Side-chain replacements in a minibinder against an HU domain-containing protein

The target is an HU domain-containing protein from Desulfovibrionales: MANQDFPGVCFAGCQDKECNITPMDTDIAHERVKKLPEGYTKTLVKSLAYAFPDKLSDESDAYMVFDAMKAVITNVLKNGDVIELEGLGEFRTDPANGRKHVVFTPTRALEDAVNE

The starting minibinder is: DYYKEAEKRAEEYFKKKGDKKGLKFSKKAIKIFKNSKSGSITIRQSALSFAKIIIALYSFLSSRFDLDGDEKAEKYIEKILKIIALFFSFKSQ

Every structure and binding outcome here is computed rather than measured.

The first trial makes the binder replacements R44W, S59M, K79Q and I83E. Against the starting design, our baseline, predicted binding is far worse. No reliable complex emerges, so only the old contacts offer clues. Binder I83 nestles among target F52, K55, L56 and V65, where burying a charged glutamate would plausibly be costly, though the other replacements may share the blame.

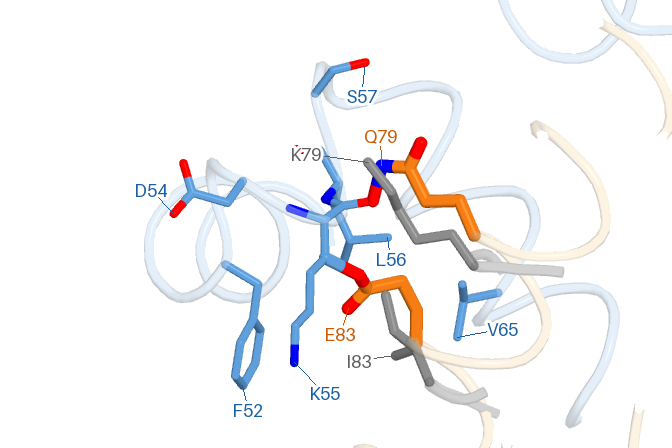
I83E and K79Q near target F52, K55, L56 and V65, with old side chains gray, new ones orange and target residues blue. Throughout, dashed lines are the polar contacts of just the one model drawn; a bond that most other predictions lack is treated as absent in the text.

After Y76H, in helix 4, the binder is predicted to bind about as before. The tyrosine rests against target D61 and hydrogen-bonds to it, while the shorter histidine hardly reaches it. A new backbone hydrogen bond between binder R64 and target T26 may offset the loss. The baseline stays.

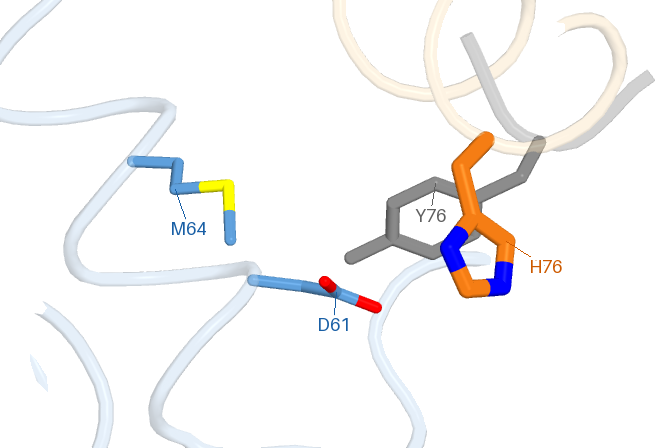
Y76H beside target D61 and M64.

Next come K16E, R44E, F65Y and I84E, in a variant predicted to bind far more loosely than the baseline. It has no dependable pose. Binder R44 originally lies near target D81 and E84, and binder I84 near target V65, A68 and M69. Glutamates could therefore meet repulsion at one site and an unwelcoming nonpolar surface at the other.

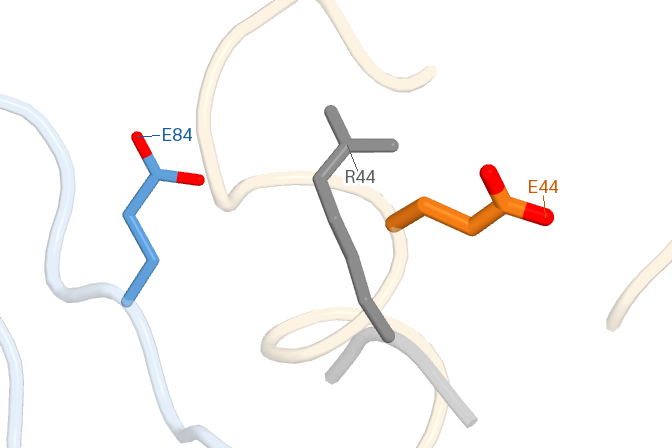
R44E near target E84, with the variant laid onto the earlier pose.

Predicted binding with S59D holds. This helix 3 position trades a glancing contact with target I21 for one with target A2, and binder I84 settles against target A68. Position 59 seems peripheral enough to tolerate a charge, but the replacement is not kept.

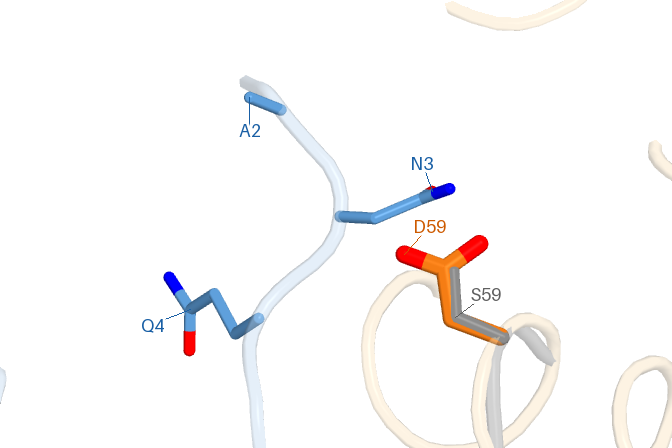
S59D near target A2, N3 and Q4, with the old binder laid onto the new pose.

The variant with I43P, F60H, I84L and L86G is compared with the baseline, and its computed binding is far worse. It cannot be placed with confidence. In the baseline, binder I43 contacts target V76, and binder L86 contacts target F52. Proline removes a backbone hydrogen-bond donor from strand 1, while glycine removes a nonpolar side chain and may loosen helix 4. No single cause is isolated.

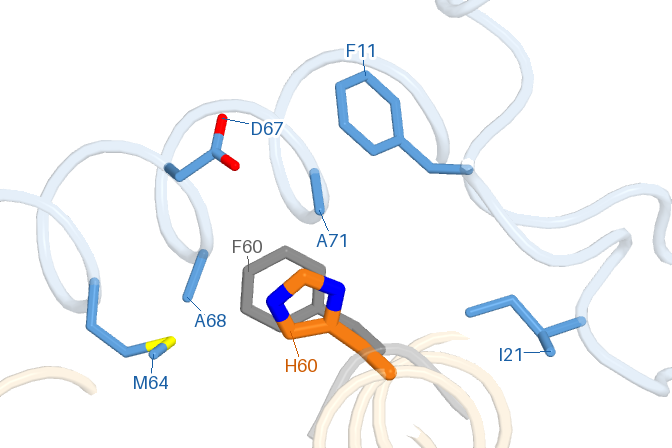
F60H near target D67, A68 and A71, with the variant laid onto the earlier pose.

After S49N, L57V, F60V and F87I, the binder is predicted to bind more loosely. Binder N49 gains hydrogen bonds to target N79 and D81, but the smaller V57 only grazes target V72, and binder I87 no longer reaches target F52. The pose shifts, and binder S40 and T42 lose their backbone hydrogen bonds to target E86 and E84. The new contacts apparently cannot repay these losses.

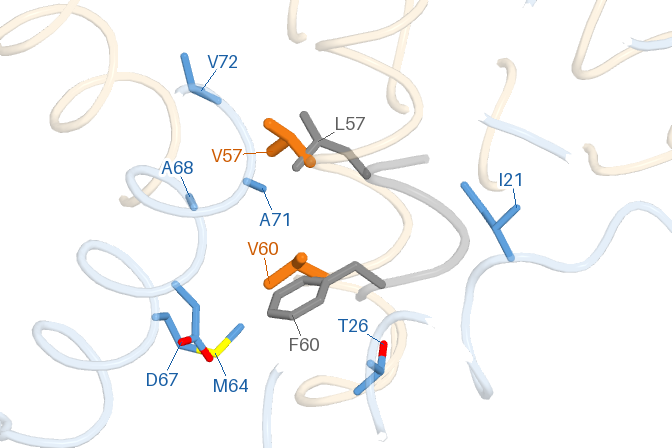
F60V and L57V near target D67, A68, A71 and V72.

Now consider F60E in helix 3, which is predicted to bind more tightly than the baseline. The phenylalanine lies against target D67 and A68, whereas the glutamate leans on target A71. It also sits near the like charge of target D67, so local electrostatics do not explain the gain. The benefit may come from a shift in pose, which brings binder I84 onto target A68 and binder R64 against target D67, and adds a backbone hydrogen bond between binder S49 and target N79. This variant becomes the baseline.

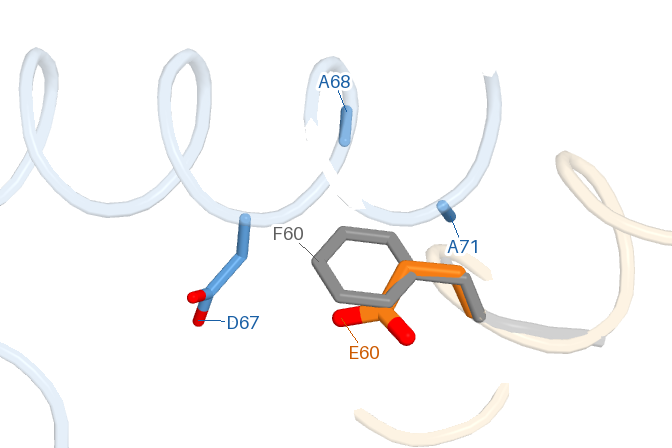
F60E near target D67, A68 and A71, with the old binder laid onto the new pose.

Modelled binding with A10L worsens. Neither side chain at this helix 1 position makes lasting contact with the target, so the contacts do not explain the result. Alanine stays.

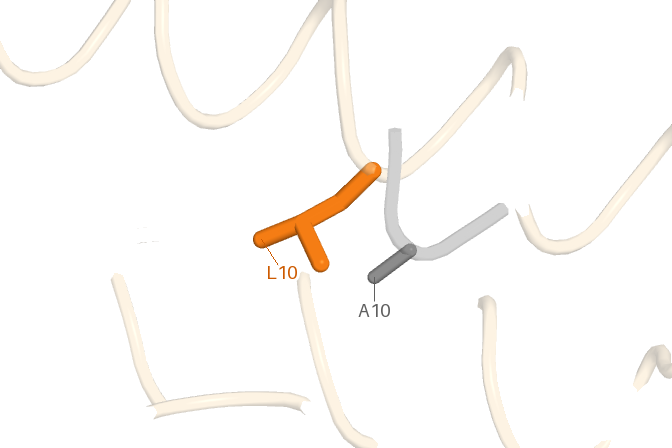
A10L, with no target residue close enough to be drawn.

A variant combining K21A, S40P, Y76K and K79N is set against the baseline, and its predicted binding is better. Binder K76 forms a salt bridge with target D61, a pairing that K79 supplies in the baseline. Binder N79 retains the hydrogen bond to the backbone of target K55, P40 retains the backbone bond to target E86, and A21 stays off the interface. Binder K82 and I84 gain packing on target K55 and M69, respectively, while S49 loses its bond to target N79. Lysine at 76 may be well placed for the acidic partner, but its share is not isolated. All four replacements join the baseline.

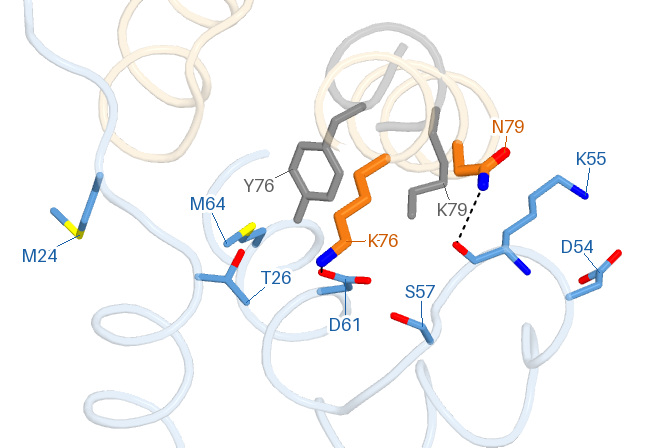
Y76K and K79N near target K55, S57 and D61.

After F65P, the binder is expected to bind much as it did. This loop residue leaves target M64 for target T26 and A29, while binder L67 takes over against target M64, which may compensate. Binder Q45 also loses its hydrogen bond to target D81. The proline is not adopted.

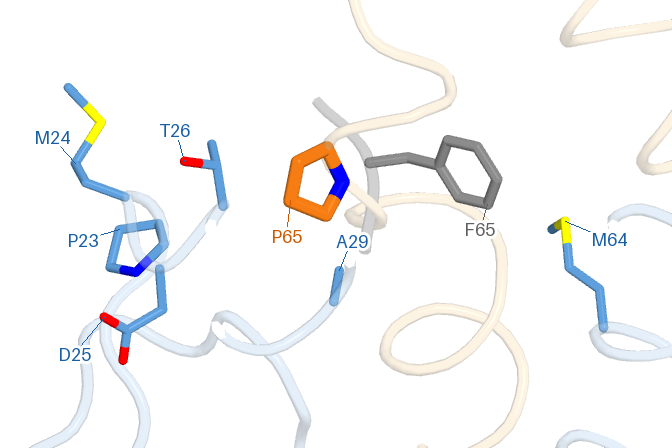
F65P near target T26, A29 and M64.

Take I53T, L61Y, N79S and F90L together: binding is expected to be far looser than the baseline's. Binder I53 spans target V72, N75 and V76, but the smaller, more polar threonine keeps only V72. Binder L90 gives up the phenylalanine's contact with target V72, and S79 loses the hydrogen bond to target K55. Thinner coverage of the nonpolar patch plausibly outweighs the new bonds from binder R44 to target V82 and E84.

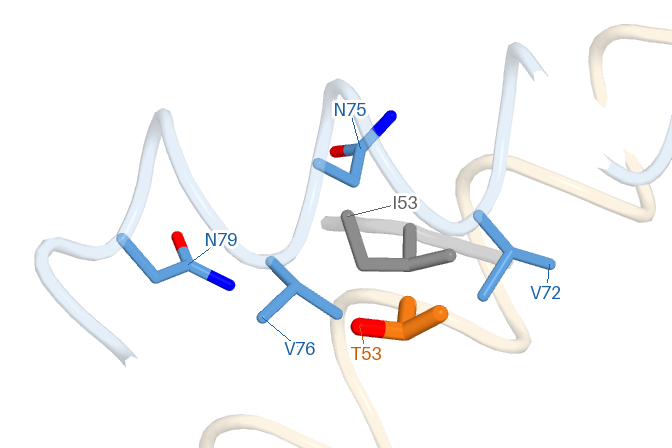
I53T near target V72, N75, V76 and N79.

Computed binding with R9I, Q45A, R64Y and F65P holds steady. Binder A45 cannot hydrogen-bond to target D81 as glutamine does, Y64 swaps a salt bridge with target D67 for a hydrogen bond, and P65 leaves target M64. In the shifted pose, binder R44 gains a backbone bond to target V82 and a salt bridge with target E84, perhaps balancing the losses. The baseline is unchanged.

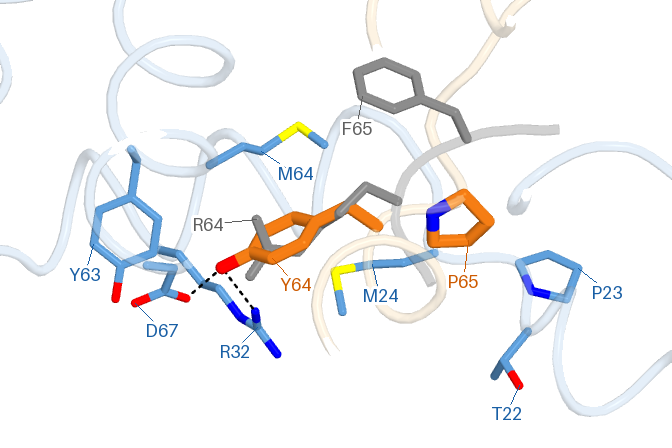
R64Y and F65P near target R32, Y63, M64 and D67.

R64Y alone is compared with the baseline, and its predicted binding is equivalent. The arginine pairs with target D67 but sits near the positive target R32. Tyrosine hydrogen-bonds to both and adds packing on target I28, A29 and Y63. The broader contact may merely make up for the salt bridge, and arginine stays.

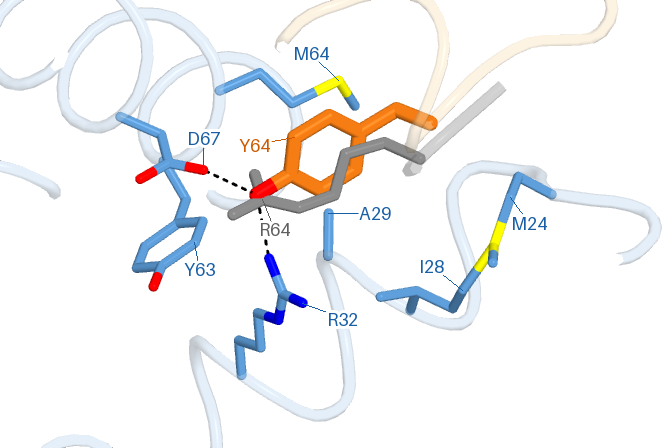
R64Y among target I28, A29, R32, Y63, M64 and D67.

After E60T, the binder is predicted to bind as before. Threonine stays against target D67 without the charge repulsion, but lets go of target A71. This suggests that the earlier gain at position 60 owes more to removing phenylalanine than to adding a negative charge. The baseline keeps E60.

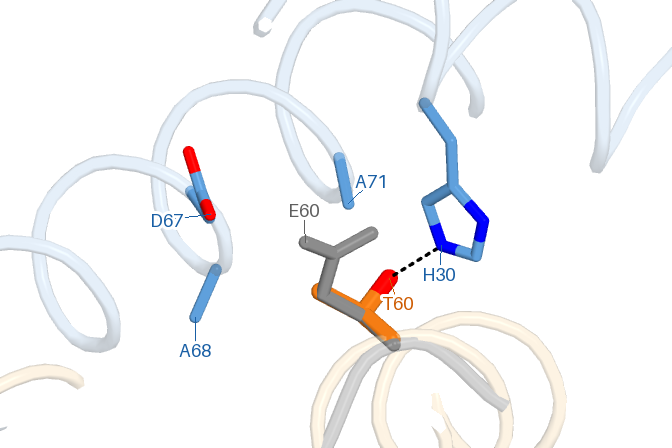
E60T near target D67, A68 and A71, with the old binder laid onto the new pose.

Next is R64Q, whose predicted binding is probably indistinguishable from the baseline's. Glutamine preserves the contact with target M64 while shedding both the attraction to target D67 and the repulsion from target R32. Those effects may roughly cancel, and the replacement is set aside.

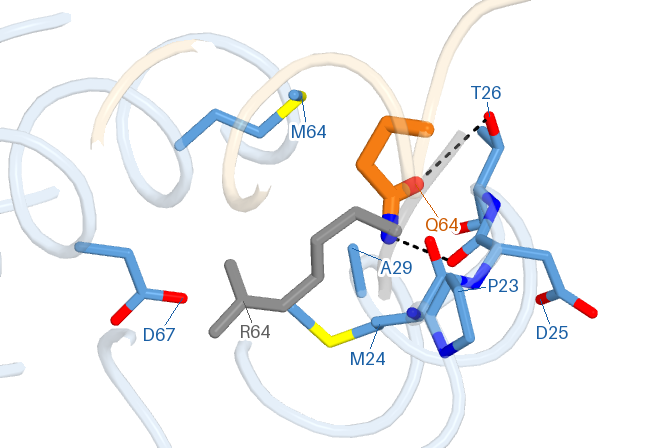
R64Q near target M64 and D67.

Modelled binding with R9N, P40I, I41K and F65D worsens. The pose moves, and binder positions 40 and 42 lose their backbone pairing with target E86 and E84, although K41 finds a hydrogen bond to the latter's backbone. Binder D65 abandons target M64, and I53 slips off target V76. Lost strand pairing and nonpolar contact are both plausible causes.

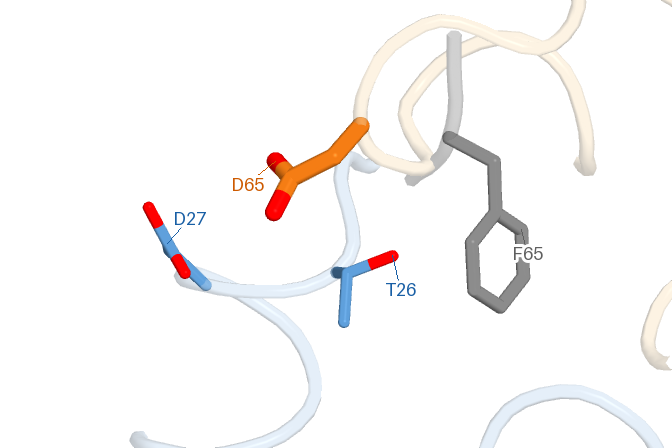
F65D near target T26 and D27, with the old binder laid onto the new pose.

The variant with R9I, A10L, L48K and S63P is weighed against the baseline, and its computed binding is about the same. Binder P63 just brushes target D25, and the other three make no lasting target contact. The contacts do not show why A10L is tolerated here but not alone. None of these replacements is kept.

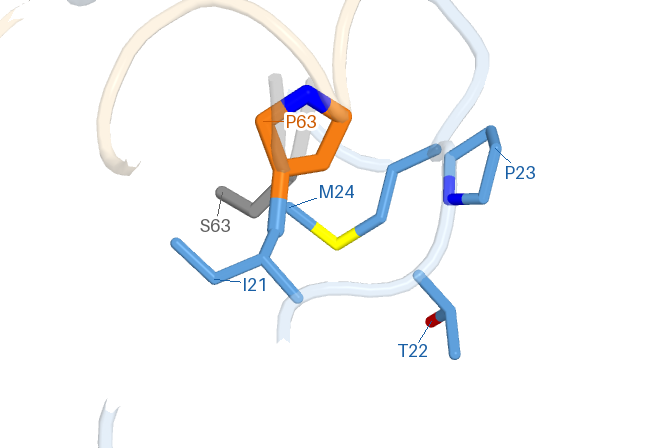
S63P near target I21, T22, P23 and M24.

The best design overall carries K21A, S40P, F60E, Y76K and K79N. It has a confidently modelled interface and is predicted to bind far better than the start.

Its sequence is: DYYKEAEKRAEEYFKKKGDKAGLKFSKKAIKIFKNSKSGPITIRQSALSFAKIIIALYSELSSRFDLDGDEKAEKKIENILKIIALFFSFKSQ

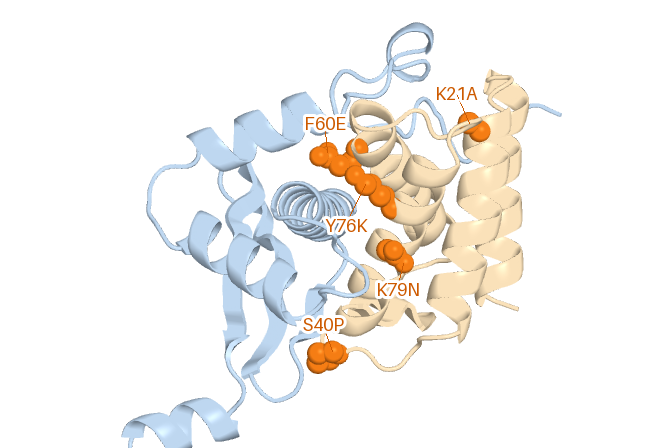
The final complex, with the target pale blue, the binder pale orange and side chains that differ from the start as orange spheres.

Against this target, the predictions favor a substantial nonpolar core. Binder I83, L86 and F87 cover target F52; binder I84, F87 and F88 meet target M69; and binder I43, I53, L57 and F90 cover the patch around target V72 and V76. Bulky aliphatic or aromatic side chains appear to suit these positions. Beside the core, the predictions favor keeping binder positions 40 and 42 paired through the backbone with target E86 and E84.

At the rim, the favored combination has lysine at 76 facing target D61 and a side chain at 79 that can hydrogen-bond to the backbone of target K55. Glutamate or threonine is preferred to phenylalanine at binder position 60, while position 64 accepts arginine, tyrosine or glutamine, all of which touch target M64. The predictions disfavor variants that put charge into the core, shrink its side chains or break the strand pairing, though that evidence comes from combined replacements. Even away from the interface, a bulkier residue such as leucine at binder position 10 can weaken predicted binding.